Shaping a minibinder for a GGDEF domain-containing protein

The target, from an Oscillospiraceae GGDEF domain-containing protein: MKNKMTEKLFELAYTDSMTEVQNRNAYEERLKKLRKPNANISRITVVVVDVNGLKEINDSYGHFSGDDAIKTVAKALKDTIGLKADIYRIGGDEFVCISESNVLPYISQFKDTIYFINNERLYNLSVSIGYSRFHEKYSKGIDDIICRADEKMYKDKKSKK

The starting 65-residue binder: MSKKEVKELYKEAFEMIDEAIEKAEGEERFLAKALKRATEDDEEVIGDSAQAKKSYKLVKEVLQS

In silico complex, binder last:
């Protein structure tokens, strides 16, 4: 970045303006690198997080509450999993975290954080989580790791409904 | 805000971004194209009134400052 306009453009192009985590553009750029044949994915953990019932929150408590839910989850991610992972918002209610470190204790901290915050909200703040690590026998590439994390997130979502 | 008003805010943001793409060169043009993709994703995946207003305001501040 060589000037203020270019720096601001970069920030807008790769940062989610609501939550200040990285956006879908940044996520796709990271995936391009991880999909290269020479990429070392042996330390990769992918965490997929989905905010439950966002439409119901908006319908019952207004759009400010839905926005609050998203911002709250993003902050909790940054304060926990984000200490060992890059965080991306890839959809209205969906985050992906990619870590090259031991992120498992931070996943537990994130869950505890959401649980305690929920006690302070008028709406029901709930998330679904799945994660997956590289496995030599099962992981053919980064997309396999992502797919398994997503499947585990979906199983978590169904167990809560 | 109506869905029609949300669409109009994004249309105005895209017009500013498209103009920047035409006028810019090199790294600035590359980043303006990346901003277009980010704005398209915002509209498609998020697309609510709060996001539309924020996207429009930020695009205007960066591209017209």
């Amino acid at each position: 970045m060589k000037n203020k306009m270019t720096e601001k453009l970069f920030e807008l192009a790769y940062t989610d303006s609501m939550t200040e985590v990285q956006n879908r553009n940044a996520y796709e750029e990271r995936l391009k690198k991880l999909r290269k044949p020479n990429a070392n994915i042996s330390r990769i953990t992918v965490v997929v997080v989905d905010v439950n019932g966002l439409k119901e929150i908006n319908d019952s408590y207004g759009h400010f509450s839905g926005d609050d839910a998203i911002k709250t989850v993003a902050k909790a991610l940054k304060d926990t999993i984000g200490l060992k992972a890059d965080i991306y918002r890839i959809g209205g209610d969906e985050f992906v975290c990619i870590s090259e470190s031991n992120v498992l204790p931070y996943i537990s901290q994130f869950k505890d954080t959401i649980y305690f915050i929920n006690n302070e909200r008028l709406y029901n703040l709930s998330v679904s989580i799945g994660y997956s690590r590289f496995h030599e026998k099962y992981s053919k590439g980064i997309d396999d790791i992502i797919c398994r994390a997503d499947e585990k997130m979906y199983k978590d979502k169904k167990s809560k409904k | 805000m109506s869905k029609k008003e949300v669409k109009e805010l994004y249309k105005e943001a895209f017009e500013m971004i498209d103009e920047a793409i035409e006028k810019a060169e090199g790294e600035e043009r590359f980043l303006a194209k990346a901003l277009k993709r980010a704005t398209e994703d915002d509209e498609e995946v998020i697309g609510d009134s709060a996001q539309a207003k924020k996207s429009y305001k930020l695009v205007k501040e960066v591209l017209q400052s």

The site combines a hydrophobic helical face (target Leu9, Phe10, Leu12, Ala13 and Tyr14) with polar neighbors, including Asp16, Ser17 and Asn25. The binder lays its second and third helices across it. All structures and binding effects here are a model's educated guesses, not measurements.

Each mutant changes binder residues in the reference, the best design so far, and replaces it only by outperforming it.

Would glutamine in place of Glu28, glutamate in place of Ala38 and leucine in place of Val45 be a step backward? In order, these second-helix residues graze target Met5 and Leu9, rest against Ala13, and meet Gly91.

Prediction: Yes, modelled binding worsens. No reliable arrangement emerges. Glutamate may crowd the space at position 38, though any of the changes could be responsible.

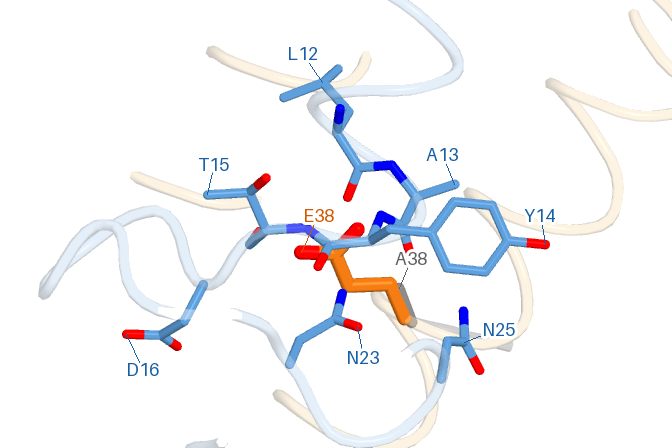
Glutamate (orange) in place of Ala38 (gray), overlaid on the reference pose near target Ala13, Asp16 and Asn23 (blue). Each close-up shows one of several predicted models, with close polar atoms joined by dashes; a bond that most other predictions lack is treated as absent in the text.

How does predicted affinity respond to methionine in place of Glu28, valine in place of Leu35 and threonine in place of Arg37? Along the same helix, Leu35 leans on target Leu12, while Arg37 brushes target Tyr14, Asn25 and Glu29.

Prediction: Computed affinity falls. The binder's placement is uncertain, leaving no contacts to explain why.

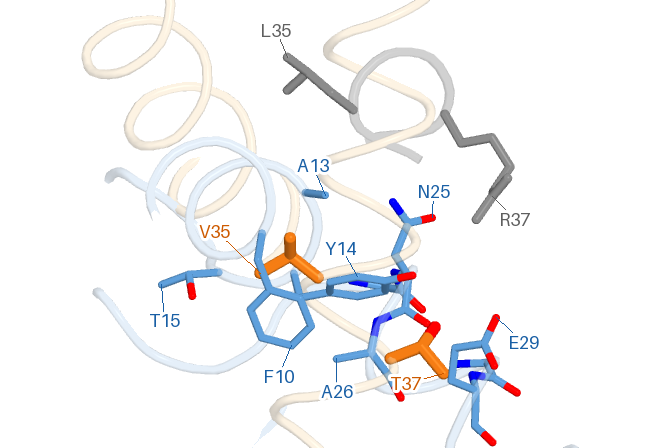
Valine in place of Leu35 and threonine in place of Arg37, overlaid on the reference pose near target Ala13, Tyr14 and Asn25.

Is the design predicted to bind less well with aspartate in place of both Glu28 and Leu35, and asparagine in place of Ala38? The originals lie along target Leu9, Leu12 and Ala13.

Prediction: Yes, less well. No convincing complex forms, perhaps because a hydrophobic face cannot repay polar groups for shedding water.

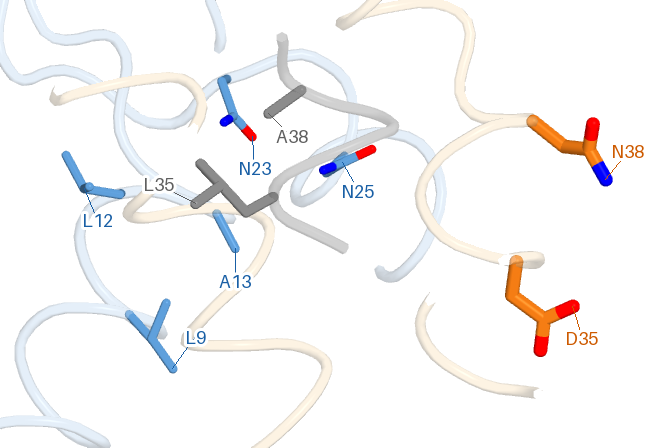
Asparagine in place of Ala38 and aspartate in place of Leu35, overlaid on the reference pose near target Leu12 and Ala13.

If built, would a mutant with asparagine in place of Glu28 and alanine in place of Leu31 beat the reference? Leu31, on the second helix, nestles against target Thr6, Leu9 and Phe10.

Prediction: Probably not; it falls short. The docking is unsettled. Alanine plausibly leaves a gap where leucine fills space.

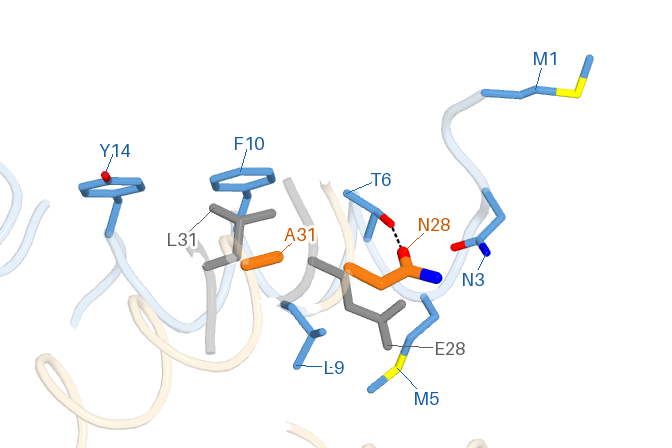
Alanine in place of Leu31 and asparagine in place of Glu28, near target Thr6, Leu9 and Phe10.

Should we worry about tyrosine in place of Leu35, which touches target Leu12?

Prediction: Yes, binding is expected to worsen. This change alone leaves the complex uncertain, suggesting that the ring is too bulky here.

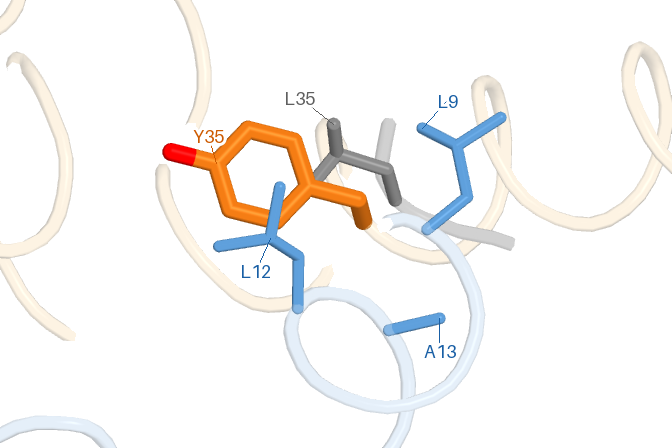
Tyrosine in place of Leu35, near target Leu9, Leu12 and Ala13.

Better, worse or tie: aspartate in place of Leu35, leucine in place of Ala38 and histidine in place of Asp41? The originals contact target Leu12, Ala13 and Arg24, respectively.

Prediction: Worse. There is no dependable pose, but buried charge at 35 and crowding at 38 are plausible causes.

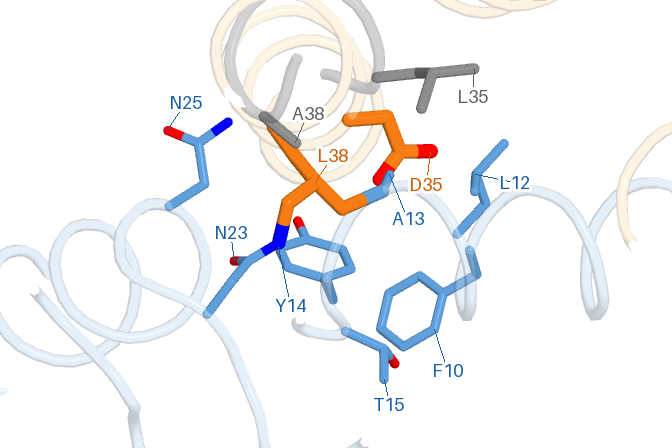
Leucine in place of Ala38 and aspartate in place of Leu35, near target Leu12, Ala13 and Asn23.

Would tryptophan in place of Gln51, leucine in place of Lys54 and tyrosine in place of Val62 set the binder back? On the third helix, Gln51 skims target Asp16, Ser17 and Met18, Lys54 hydrogen-bonds to target Ser17's backbone, and Val62 meets target Lys8, Leu9 and Leu12.

Prediction: Yes, modelled binding worsens. The binder finds no clear seat, possibly because of added bulk or a forfeited hydrogen bond.

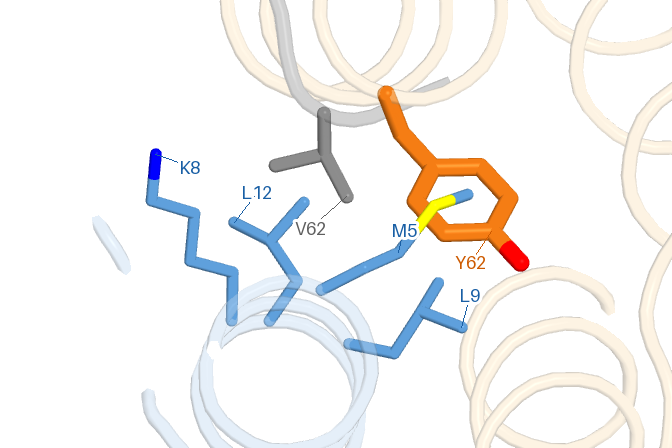
Tyrosine in place of Val62, overlaid on the reference pose near target Lys8, Leu9 and Leu12.

What happens to predicted affinity with lysine in place of Arg37, which only grazes target Tyr14, Asn25 and Glu29?

Prediction: Computed affinity rises sharply. Lys37 forms a salt bridge with target Glu28. The charge is unchanged, so lysine's shorter reach and smaller tip probably fit better. Binder Leu35 also gains target Ala13, and Val45 makes a backbone hydrogen bond to target Gly92, although Lys54 loses its bond to target Ser17. This becomes the reference.

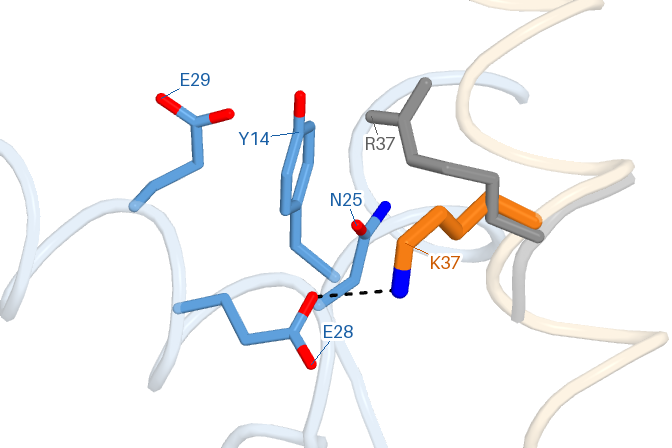
Lysine in place of Arg37, near target Asn25, Glu28 and Glu29.

Is the design expected to bind less well with valine in place of Leu35, serine in place of Asp48 and proline in place of Ser49? Leu35 touches target Leu12 and Ala13, loop residue Asp48 sits near target Asp67, and Ser49 has no steady partner.

Prediction: No, it is expected to bind better. Val35 adds target Leu9, and Pro49, starting the third helix, rests against target His63. Ser48 makes little contact but presumably relieves repulsion between the aspartates. The credit cannot be divided, and all three changes carry forward.

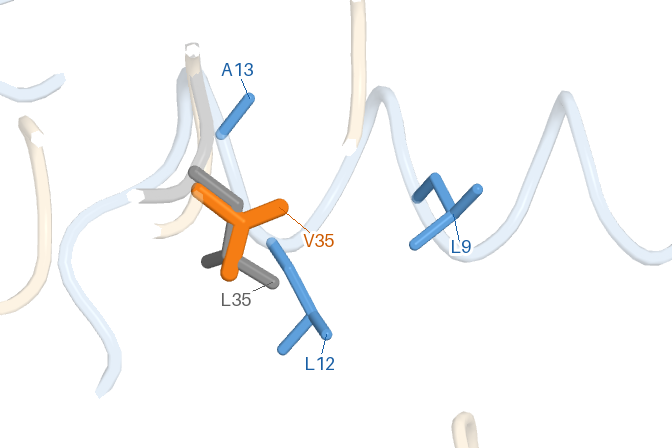
Valine in place of Leu35, near target Leu9, Leu12 and Ala13.

If built, would a mutant with asparagine in place of Ile46 beat the reference? This loop residue lies against target Arg89 and Gly91.

Prediction: Probably not; they are about even. Asn46 hydrogen-bonds to target Arg89 and touches Met18, but binder Gln51 loses bonds to target Asp16 and Arg89. The effects may cancel, and Ile46 stays.

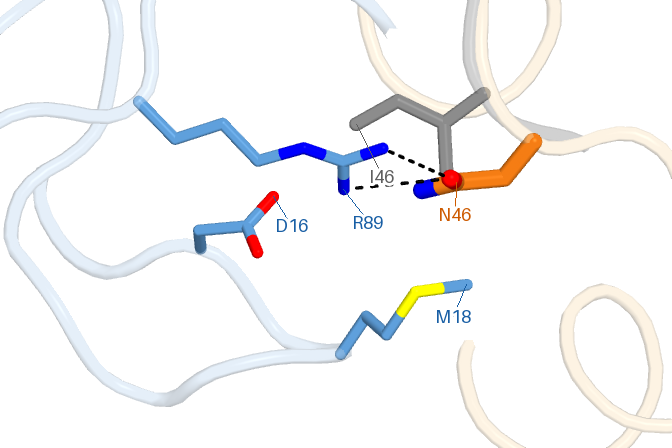
Asparagine in place of Ile46, with the old binder overlaid on the new pose near target Asp16, Met18 and Arg89.

Is asparagine in place of Lys37 cause for concern? The lysine now hydrogen-bonds to target Asn25 besides pairing with target Glu28.

Prediction: Yes, binding is expected to weaken. Asn37 only brushes target Asn25, and being short and neutral, it cannot keep the salt bridge, which likely explains the loss.

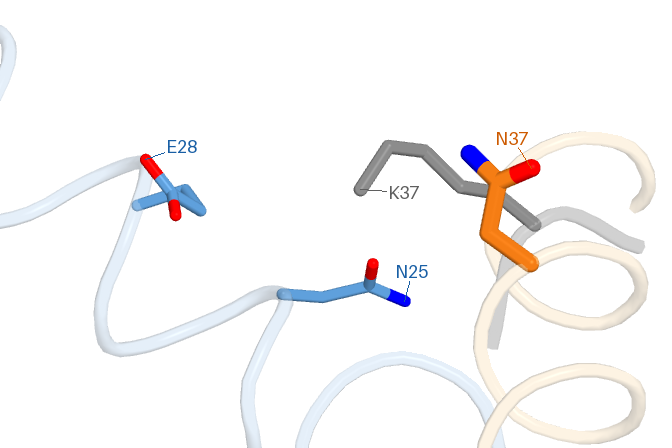
Asparagine in place of Lys37, near target Asn25 and Glu28.

Better, worse or tie: isoleucine in place of binder Glu28 and glutamine in place of Lys53? The glutamate now rests on target Met5 and Leu9, while Lys53, on the third helix, has no lasting target contact.

Prediction: Worse, by a wide margin. No trustworthy complex emerges, so the cause is unclear.

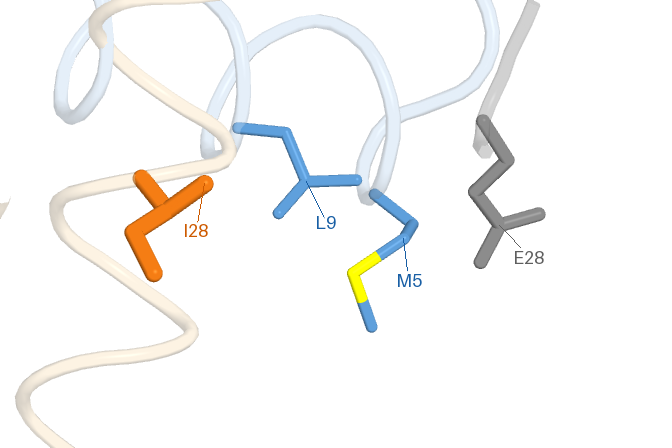
Isoleucine in place of binder Glu28, overlaid on the reference pose near target Met5 and Leu9.

Would methionine in place of Leu31, which sits against target Thr6, Leu9 and Phe10, be a step backward?

Prediction: Yes, modelled binding worsens. Met31 trades target Thr6 for Tyr14, and binder Glu28 loses target Leu9. Branched leucine probably fits more snugly than flexible methionine.

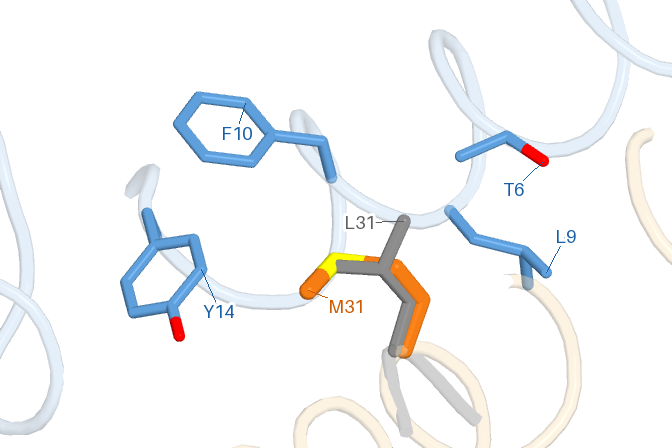
Methionine in place of Leu31, near target Thr6, Leu9, Phe10 and Tyr14.

How does predicted affinity shift with threonine in place of Ser2 and leucine in place of Val35? Ser2 has no steady target contact, while Val35 touches target Leu9, Leu12 and Ala13.

Prediction: Computed affinity falls. Leu35 keeps those partners and Thr2 finds none. Binder Lys37 loses its hydrogen bond to target Asn25 and binder Glu28 slips off target Leu9, perhaps outweighing packing gained elsewhere.

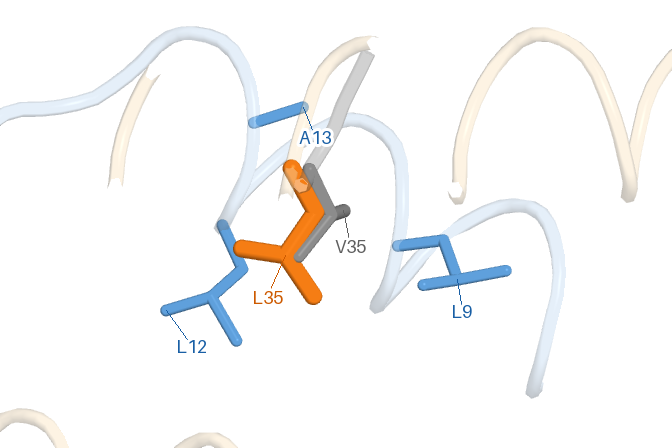
Leucine in place of Val35, near target Leu9, Leu12 and Ala13.

Is the design predicted to bind less well with leucine in place of Val35 and aspartate in place of Gly47? Val35 covers the same hydrophobic patch, and Gly47, in the loop, has no consistent partner.

Prediction: No, it is expected to bind better. Asp47 lies against target His63 and hydrogen-bonds to it through both backbone and side chain. Since Leu35 also appears in the previous, losing mutant, Asp47 is the likelier source of the gain. Both changes carry forward.

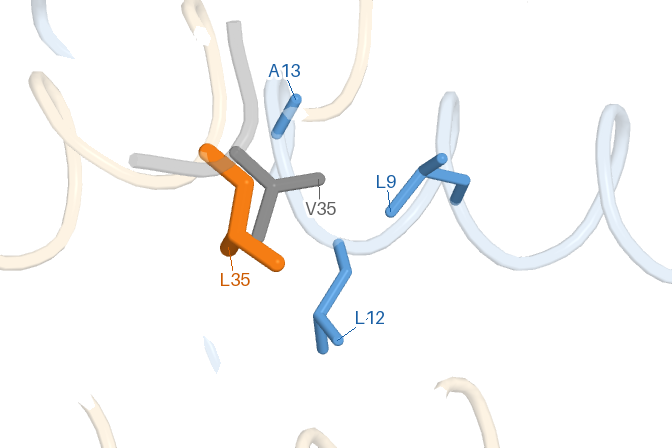
Leucine in place of Val35, beside target Leu9, Leu12 and Ala13.

If built, would a mutant with valine in place of Ala34 and threonine in place of Asp47 beat the reference? Ala34, on the second helix, touches target Tyr14 and bonds through its backbone to target Asn25, while Asp47 holds target His63.

Prediction: Probably not; it falls far short. Val34 touches more of the target, but binder Lys37 loses its bond to target Asn25. Thr47 lacks the backbone bond to target His63, and binder Pro49 loses that histidine too. Valine may wedge the helix outward, though neither change is tested alone.

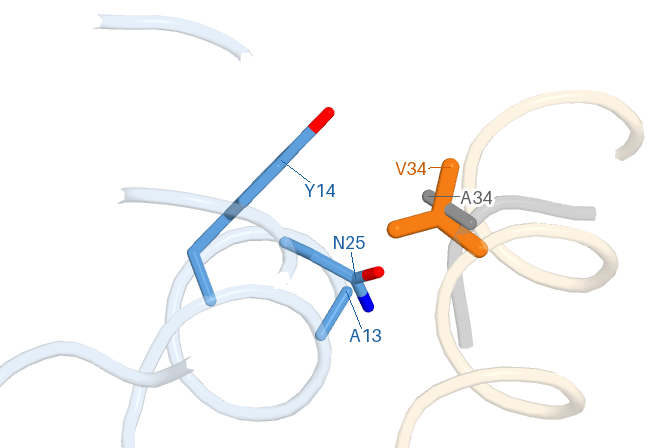
Valine in place of Ala34, near target Ala13, Tyr14 and Asn25.

Should we worry about glutamate in place of Ala38, now in light contact with target Ala13, Asn23 and Asn25?

Prediction: Yes, binding is expected to worsen greatly. Glu38 hydrogen-bonds to target Asn23 but brings its negative charge near target Asp16. Despite gains elsewhere, binder Leu35, Lys37 and Asp47 each lose an interaction. Repulsion and crowding are the likely causes.

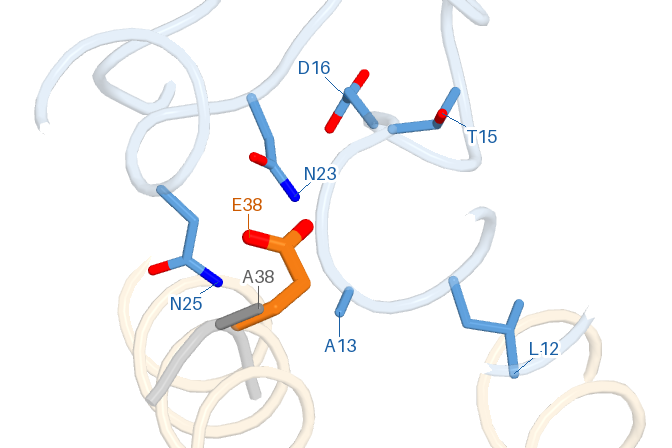
Glutamate in place of Ala38, near target Ala13, Asp16 and Asn23.

The best design overall carries Lys37, Asp47, Ser48 and Pro49, with Leu35 restored: MSKKEVKELYKEAFEMIDEAIEKAEGEERFLAKALKKATEDDEEVIDSPAQAKKSYKLVKEVLQS

Its modelled interface is confident, and it is predicted to bind far better than the start.

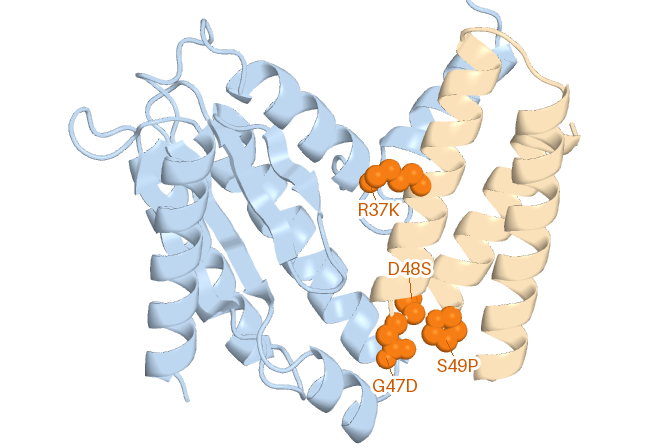
The final complex, with the target pale blue, the binder pale orange and the changed side chains as orange spheres.

The predictions favor closely fitted aliphatic side chains against the target's hydrophobic helix: leucine at binder position 31, leucine or valine at 35, and small alanines at 34 and 38, backed by Leu58 and Val62.

Around that core, they most clearly favor lysine at 37, paired with target Glu28. They also favor binder Asp47 and Pro49 against target His63, and neutral Ser48 beside target Asp67, while binder Gln51, Lys54 and Ser55 hydrogen-bond around target Ser17. They argue against an aromatic ring at 35, methionine at 31 and an acid at 38. Less certainly, because these changes come bundled with others, they discourage charge at 35, extra bulk at 34 and replacing binder Glu28.